The binder covered a largely helical surface of a MerR family transcriptional regulator from Capnocytophaga, where aromatic and aliphatic side chains lay among charged and polar ones and short loop segments completed the site. The binder was an antibody Fv, and the target sequence may represent only one domain of the regulator. All structures and changes in binding described here were computed, and none was measured.

Target sequence: MEERISKEEIIRLYNIEVSFFNDLVSSGLIQTEVINNTTYLHYDQLSAFERFTNWHYDLEVNMAGLEIIHHLLEQIEALKR

Starting design: VH: QVQLQESGPGLVKPSETLSLTCTVSGFSINGEIWHWVRQAPGKGLEWLGVILSDIFARYNTPFTSRLTISVDTSKNQFSLKLSSVTAADTAVYYCARTFNRGLEHWGQGTLVTVSS VL: EIVLTQSPDFQSVTPKEKVTITCRASQSVDTRLHWYQQKPDQSPKLLIKHATTLESGIPSRFSGSGSGTDFTLTINSLEAEDAATYYCQQKYSAPFTFGQGTKLEIK

Co-folded model of the target and the binder:
């Protein structure tokens, strides 16, 4: 089983805008790697990617909002420990 | 596998508050997007609202003054409270989850009847 | 609020025939339209996402098409278990409204 999935497959499978994928990468919310001129998302990033995608498209949250929500949810989890 | 289960009183008196809970099993509720949808007998589906954790909720316009959706992450539950109910609020209430941009997972639904 | 109008409200159909259901939006929803099937006394079940993408486990006789304001759900060879009410839903902007439903019965 592949440990990674290409950017092109992600865009197709999740039916998202390329600009949104690029924005997630440039903001640091997801990490990618380039292998032989192809951009990949590692398998362990899929859950985070799926959550950001749902927040953006279902809740109409822009990139700044995604960063804030992500940060706040991590702070909430830390306070529960 | 994600399972959703609605619970709460099946009968509510007019003018009181309808209160339902959706218990989520097989998956953590935190950081996910949860919906309430209802269906009056013999009628179509009506979207009520959505919540992301206990941070952000959106409600369908007619319900903004009466509806509250909340999350209890410690119990892995989210809830609906609808105040000042009338017979028009009699419906089957469904909780649902967005996994990949649709409403992929639904509870079985619970009928709430508003009657004196 | 975006209104979705389905057509027809009701249709009685013969098994093996092709069935077409339409959904018209009051304004463009791009491709952010989903289709659900609901059988009596059951929860709705997602059939199609993004106007055209078949949900996992849904038979290939179901297909969807359209974008913008005009959408179609097609059942290419109707089977008896397809007797149900079908709803479209837009998730372009909140509130995420449903169409009024289309009930299919078997002749």
């Amino acid at each position: 089983m592949e440990e990674r999935i290409s950017k092109e497959e992600i865009i197709r499978l999740y039916n998202i805008e390329v600009s949104f994928f690029n924005d997630l990468v440039s903001s640091g919310l997801i990490q990618t790697e380039v292998i032989n001129n192809t951009t990949y998302l590692h398998y362990d990033q899929l859950s985070a990617f799926e959550r950001f995608t749902n927040w953006h498209y279902d809740l109409e949250v822009n990139m700044a909002g995604l960063e804030i929500i992500h940060h706040l949810l991590e702070q909430i989890e830390a306070l529960k420990r | 596998q994600v399972q959703l289960q609605e619970s709460g009183p099946g009968l509510v008196k007019p003018s009181e508050t309808l209160s339902l809970t959706c218990t989520v099993s097989g998956f953590s509720i935190n950081g996910e997007i949860w919906h309430w949808v209802r269906q009056a007998p013999g009628k179509g589906l009506e979207w009520l609202g959505v919540i992301l954790s206990d941070i952000f909720a959106r409600y369908n316009t007619p319900f903004t003054s009466r509806l509250t959706i909340s999350v209890d992450t410690s119990k892995n539950q989210f809830s609906l409270k609808l105040s000042s109910v009338t017979a028009a609020d009699t419906a089957v209430y469904y909780c649902a989850r967005t996994f990949n941009r649709g409403l992929e997972h639904w509870g079985q639904g619970t009928l709430v009847t508003v009657s004196s | 609020e975006i209104v979705l109008t389905q057509s027809p409200d009701f249709q009685s159909v013969t098994p093996k025939e092709k069935v077409t259901i339409t959904c018209r939006a009051s304004q463009s929803v791009d491709t952010r339209l989903h289709w659900y099937q609901q059988k009596p006394d059951q929860s709705p079940k997602l059939l199609i996402k993004h106007a055209t993408t078949l949900e996992s486990g849904i038979p290939s006789r179901f297909s969807g098409s359209g974008s913008g304001t005009d959408f179609t759900l097609t059942i290419n060879s109707l089977e008896a278990e397809d007797a149900a009410t079908y709803y479209c839903q837009q998730k372009y902007s909140a509130p995420f409204t449903f169409g009024q439903g289309t009930k299919l019965e078997i002749k």

Binder residues carry the prefix H: for the heavy chain or L: for the light chain, and target residues have no prefix. Numbering is sequential along each chain and follows no antibody scheme. Each design was made from, and compared with, the best one so far, termed the incumbent.

In the starting model, H:I33, H:V50, H:L52 and H:F56 gathered around L59, with H:L52 also reaching W55 and I69. The neighbouring D58 formed a hydrogen bond with H:T98 and a salt bridge with L:K91. H:R58 paired with E60 and L:R32 with E17, while H:R101 hydrogen-bonded to the backbone of Y14 and N15.

H:E32W/H:T98Q was predicted to impair binding severely. H:E32 in CDR-H1 had rested against R51, and H:T98 in CDR-H3 had touched N54 while bonding to D58. The variant could not be placed reliably on the target. Both replacements were larger and one removed a negative charge beside an arginine, so crowding and lost attraction were both plausible causes.

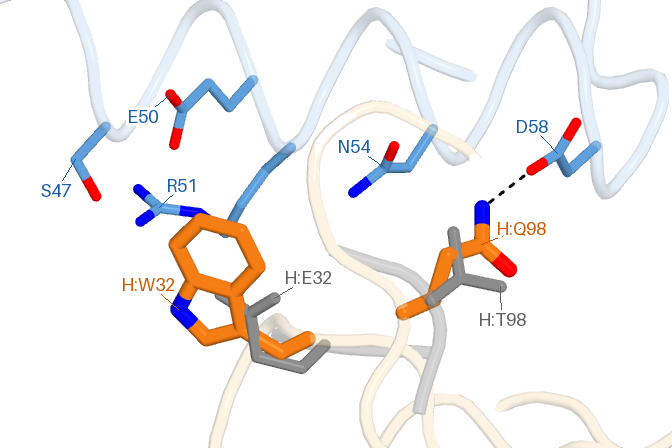
H:E32W/H:T98Q near E50, R51, N54 and D58, with old side chains in gray, new ones in orange and target residues in blue. Here and below, any dashes link polar atoms that lie close in one sampled model; a bond that most other predictions lack is treated as absent in the text.

H:I33V was predicted to be tolerated, with no clear change in binding, and the starting design remained the incumbent. The shorter CDR-H1 side chain still met N54 and L59 but touched D58 in place of W55. H:H35 gained a hydrogen bond to D58, while H:R101 lost its backbone bond with N54, changes that may have offset each other.

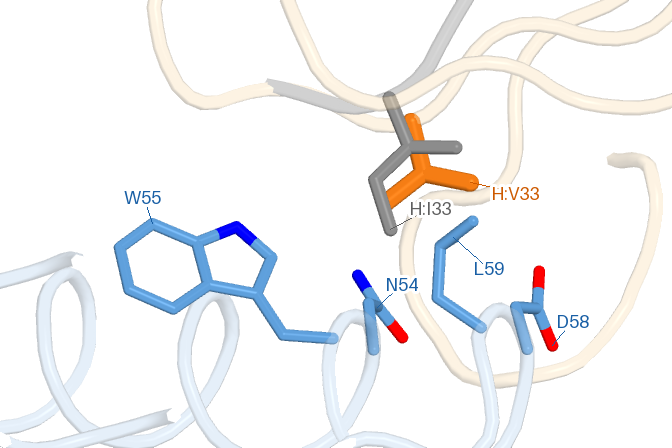
H:I33V with N54, W55, D58 and L59.

H:R58V/L:H50N was predicted to be highly damaging. H:R58 in CDR-H2 had bonded to the L59 backbone and formed a salt bridge with E60, and L:H50 in CDR-L2 had lain against N15. No dependable model of the new complex emerged. A valine side chain can make neither of the arginine's polar interactions, although the light-chain edit may also have contributed.

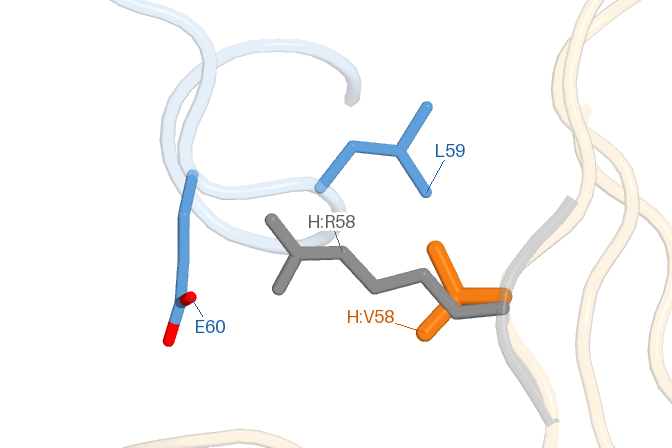
H:R58V beside L59 and E60, with the variant superimposed on the earlier design's pose.

The single edit H:E32Y was predicted to impair binding. It replaced the glutamate next to R51 with a bulky, neutral ring, whose contacts remained uncertain. The result suggested that this position suited an acidic side chain better than an aromatic one, without distinguishing charge from size.

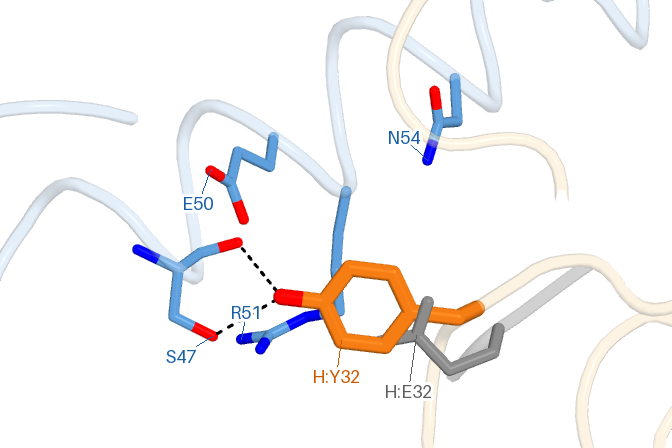
H:E32Y among S47, E50, R51 and N54.

With H:V50I/H:F56Y, predicted binding was essentially unchanged, and the pair was not adopted. Both CDR-H2 residues stayed in contact with L59, and the isoleucine also reached D58. The cluster around L59 appeared to have room for an extra methyl and a hydroxyl, with no net benefit from the two together.

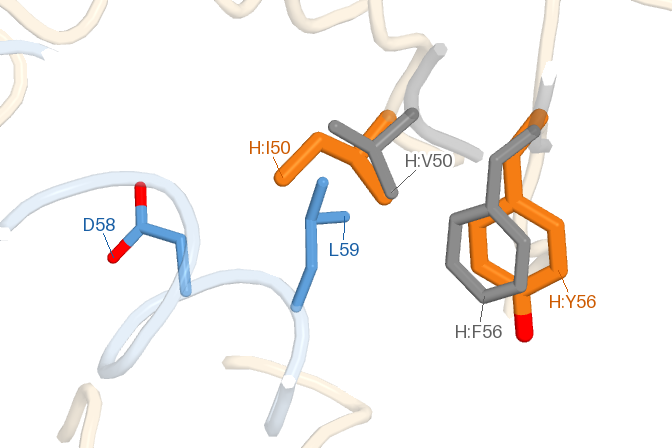
H:V50I/H:F56Y next to D58 and L59.

H:S53I/H:R101T was predicted to be damaging. H:S53 in CDR-H2 had only grazed L73, whereas H:R101 in CDR-H3 had lain along T53 and Y57 and bonded with Y14, N15 and N54. The variant's position on the target was unresolved. Threonine was probably too short to span the same surface, but its effect could not be separated from that of the isoleucine.

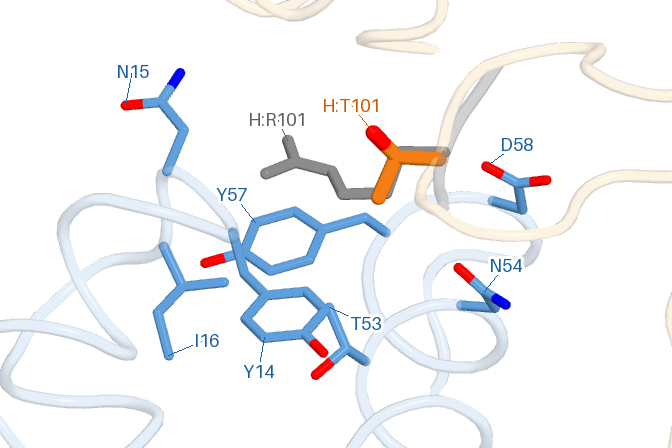
H:R101T with Y14, N15, T53, N54 and Y57.

H:R58S/H:R101Y was predicted to impair binding greatly. The edits removed both the arginine paired with E60 and the one bonded to the backbone of Y14 and N15, and no new contacts could be assigned with confidence. Serine lacks arginine's reach, and neither replacement offered a positive charge to a surface rich in acidic residues, which may explain the loss.

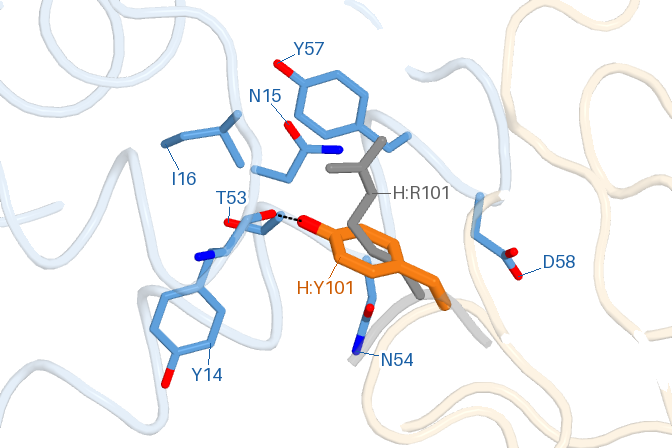
H:R101Y in the vicinity of Y14, N15, T53, N54 and Y57.

H:G31Q/H:F99Q was predicted to be tolerated without advantage and was not carried forward. The backbone hydrogen bonds from H:31 in CDR-H1 to W55 and from H:99 in CDR-H3 to N54 both survived, as bonds that need no particular side chain often do. H:Q31 also bonded to R51 and touched L73, but the added contacts brought the pair no net gain.

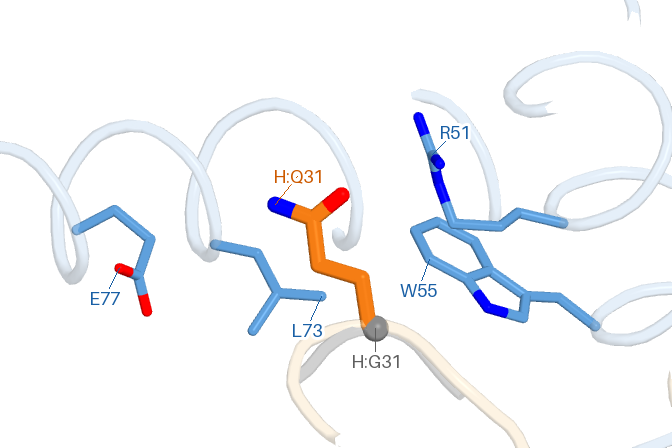
H:G31Q with R51, W55, L73 and E77.

H:S53N/H:R58K was predicted to improve binding greatly, and this design became the incumbent. H:N53 made fuller contact with L73 than serine had. H:K58 kept the salt bridge to E60 and lay against L59 and E60, giving up the arginine's bond to the L59 backbone. Nearby, D58 gained contact with H:I33 and H:T98 and a hydrogen bond from H:H35. The heavy chain may have settled more closely around D58 to E60, though neither edit could be credited alone.

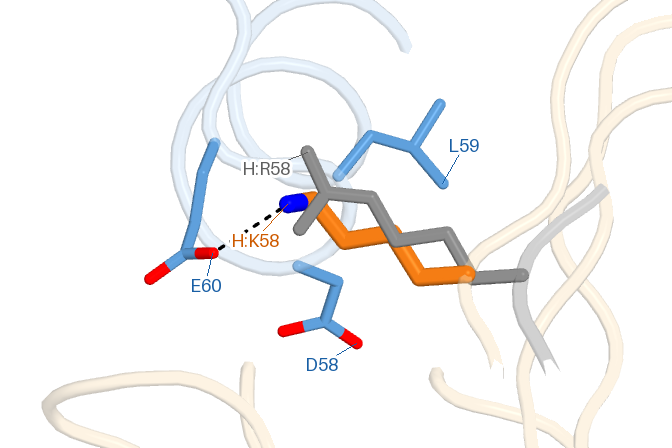
H:R58K alongside D58, L59 and E60.

H:I33T/H:K58R was predicted to impair binding. Threonine added a hydrogen bond to D58 but no longer reached W55, and the restored arginine again bonded to the L59 backbone while pairing with E60. Backbone bonds from H:N30 to R51 and from H:F99 to N54 disappeared. A polar group beside L59, the broader head of arginine, or both may have disturbed the fit.

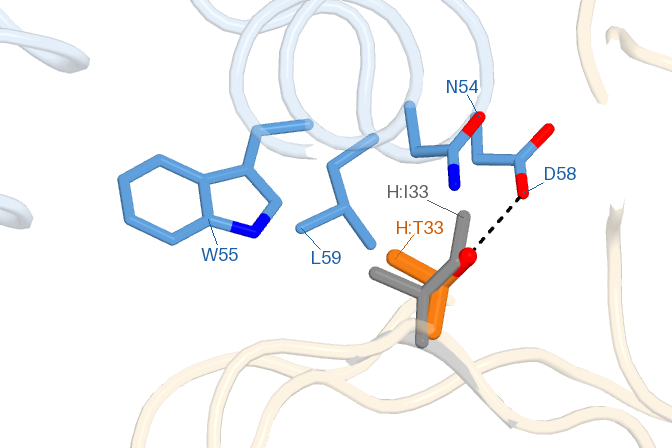
H:I33T among N54, W55, D58 and L59.

L:A94S, in CDR-L3, was predicted to be advantageous and was added to the incumbent. Alanine had bonded to E60 through the backbone alone, and serine kept that bond while adding one from its hydroxyl. H:K58 lost some close contact with E60 but retained the salt bridge. The gain most likely came from placing a small hydrogen-bond donor beside the carboxylate.

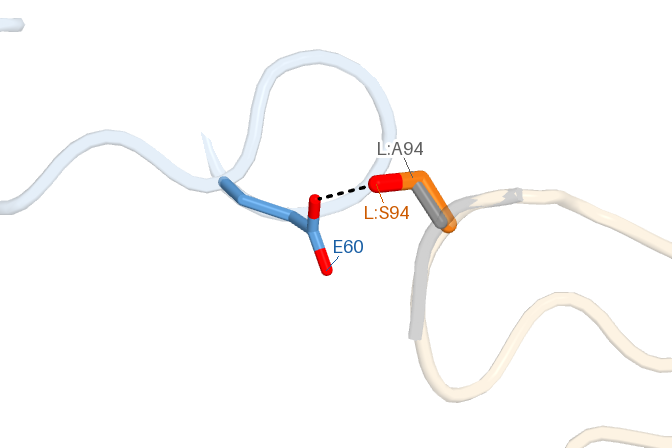
L:A94S beside E60.

H:L52W/H:R101L was predicted to be severely damaging. In CDR-H2, tryptophan kept contact with W55 and L59 but lost I69. H:L101 touched N15, I16 and Y57 without making any of the arginine's hydrogen bonds. W55 also lost its contacts with H:G31 and H:I33, the salt bridge from H:E32 to R51 broke, and L:D30 came close to the like-charged E17. These scattered changes suggested a shifted interface, for which new light-chain bonds to H56 and N15 did not compensate.

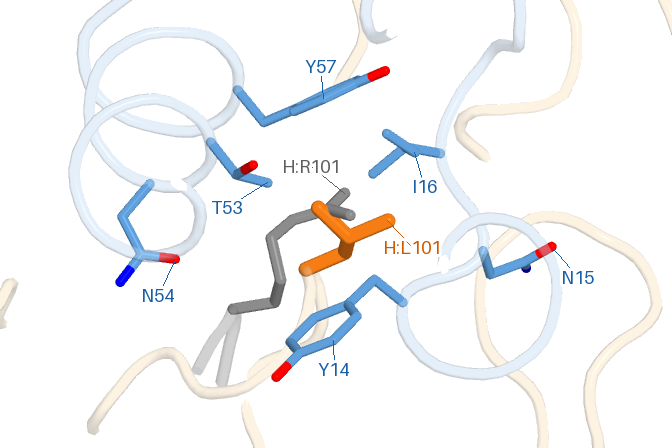
H:R101L with Y14, N15, I16, N54 and Y57.

H:N30S/H:N53T was predicted to impair binding. H:N30 in CDR-H1 had made only glancing contact with R51, L73 and E77 in the incumbent, and serine formed a hydrogen bond to E77. Threonine at H:53, however, gave up the asparagine's contact with L73 and found no lasting replacement. That loss or a change in loop shape may have outweighed the new bond.

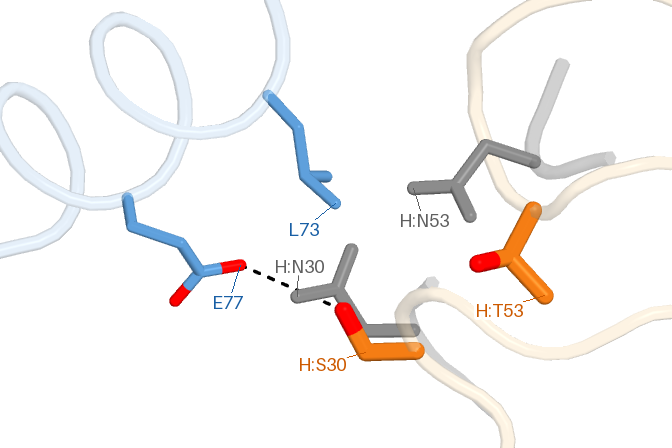
H:N30S/H:N53T near L73 and E77.

For H:K58S/L:K91N, a large impairment of binding was predicted. Serine held neither L59 nor E60, and asparagine in CDR-L3 reduced the salt bridge with D58 to a hydrogen bond. D58 also lost its contacts with H:I33 and H:H35. Although CDR-H3 gained interactions with E50 and N54, the result suggested that the two neighbouring carboxylates were poorly served by neutral partners.

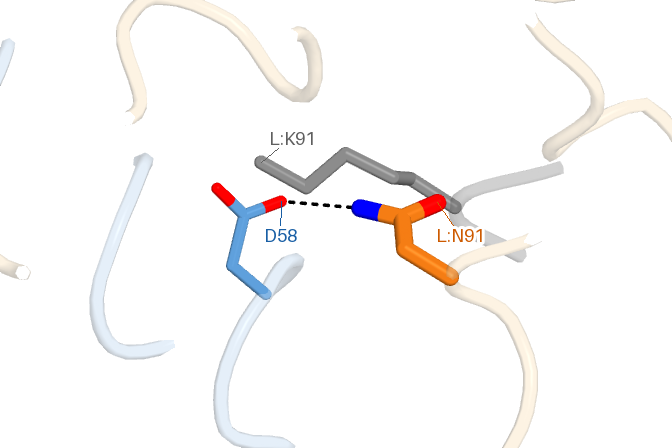
L:K91N next to D58.

H:I33V, now made in the incumbent carrying H:S53N/H:R58K/L:A94S, was again predicted to be neutral and was not retained. Valine lost W55 and kept N54, D58 and L59. In CDR-H3, H:N100 gained a bond to the L13 backbone as H:R101 lost its backbone bond with N54. Direct contact between H:33 and W55 thus appeared dispensable in both backgrounds.

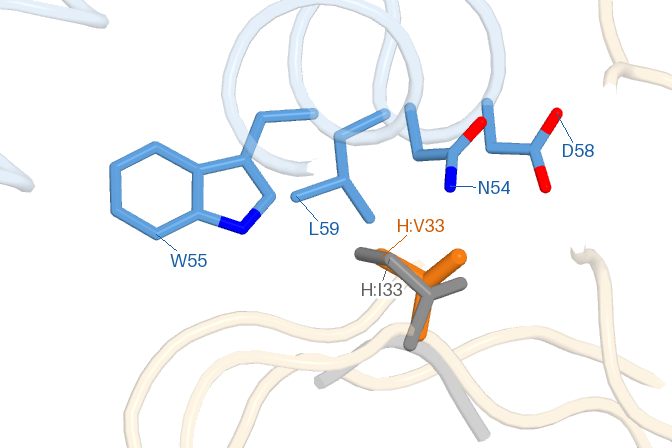
H:I33V shown against N54, W55, D58 and L59.

H:I33V/H:G102A was predicted to improve binding, and both edits entered the incumbent. Valine made the same contacts as it had alone, which pointed to H:G102A as the source of the gain, at least in the presence of H:V33. Yet neither glycine nor alanine at this CDR-H3 position made a persistent contact with the target. Elsewhere, H:F99 settled against E50, H:E32 against R51 and H:K58 against E60, while H:N53 left L73 and both H:F99 and H:R101 lost backbone bonds with N54. Alanine may have restrained the loop in a useful shape, but the contacts alone did not explain the result.

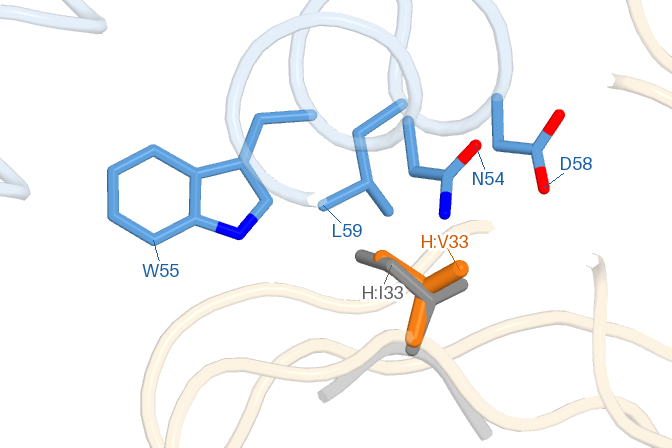
The H:I33V edit and target residues N54, W55, D58 and L59.

H:E32D/H:V33Y was predicted to be highly damaging. H:E32 had lain against R51, and H:V33 had fitted among N54, D58 and L59. The variant gave no trustworthy arrangement of the complex. Tyrosine was plausibly too large for a space that had accepted valine and isoleucine, and aspartate, although still acidic, may have been too short to engage R51.

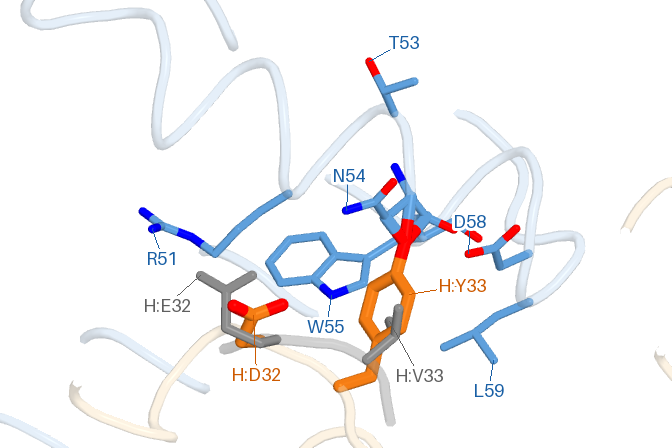
H:E32D/H:V33Y with R51, N54, W55, D58 and L59.

H:T98I/L:H50I was predicted to impair binding and was set aside. Isoleucine at H:98 still touched N54 and D58 but could not replace the threonine's hydrogen bond to D58. Likewise, L:I50 stayed against N15 but lost the histidine's bond to the L13 backbone. H:V33 also parted from D58, and H:F99 and H:N100 from E50. Nonpolar contact seemed a poor substitute for hydrogen bonding at one or both edited positions.

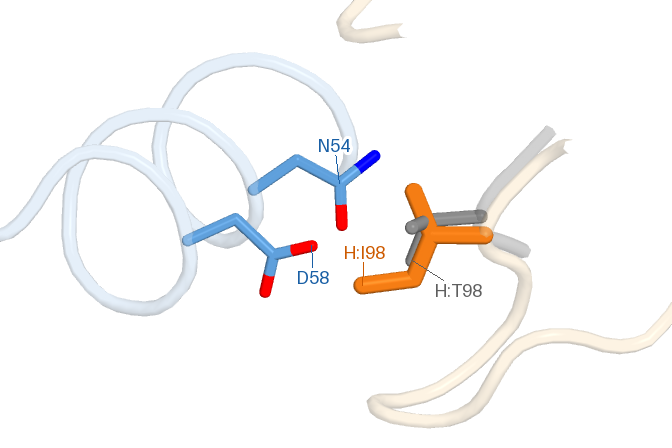
H:T98I beside N54 and D58.

The best design overall carried H:I33V/H:S53N/H:R58K/H:G102A/L:A94S. It was predicted to bind far better than the starting design, and its interface was modelled with confidence.

Final design: VH: QVQLQESGPGLVKPSETLSLTCTVSGFSINGEVWHWVRQAPGKGLEWLGVILNDIFAKYNTPFTSRLTISVDTSKNQFSLKLSSVTAADTAVYYCARTFNRALEHWGQGTLVTVSS VL: EIVLTQSPDFQSVTPKEKVTITCRASQSVDTRLHWYQQKPDQSPKLLIKHATTLESGIPSRFSGSGSGTDFTLTINSLEAEDAATYYCQQKYSSPFTFGQGTKLEIK

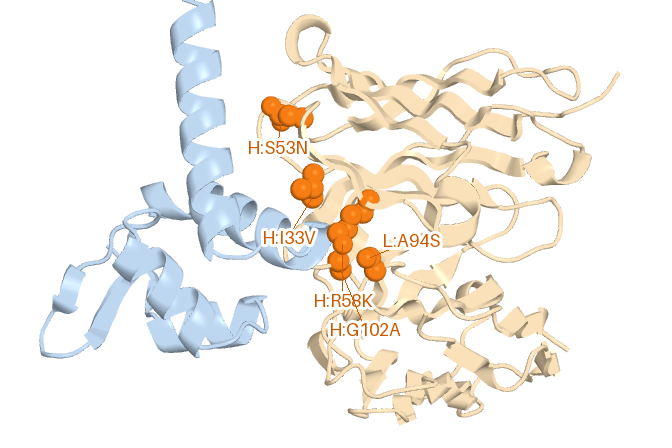
The whole final complex, with the target in pale blue, the binder in pale orange and the side chains that differ from the start as orange spheres.

Taken together, the predictions favored a binder that enclosed L59 in hydrophobic side chains and supplied the flanking D58 and E60 with positive charges and hydrogen-bond donors. L59 was covered by valine or isoleucine at H:33 and H:50, leucine at H:52 and an aromatic ring at H:56, and H:I55 extended the nonpolar contact to L73. D58 was served by L:K91, H:T98 and H:H35, and E60 by lysine at H:58 and serine at L:94. Around this core, the preferred designs kept glutamate at H:32 beside R51, arginine at L:32 opposite E17, and H:R101 and L:H50 along the backbone from L13 to N15. They also carried alanine at H:102, which probably acted indirectly, and asparagine at H:53, whose benefit was never separated from that of H:K58.

The predictions disfavored an aromatic residue at H:32. They also went against designs with large rings at H:33 or H:52, neutral replacements for the basic residues at H:58, H:101 or L:91, or nonpolar replacements for the donors at H:98 and L:50, although these cautions rested on paired edits. Additional contacts did not reliably improve predicted binding, and the favored edits were modest changes in size that preserved the existing charge pairs.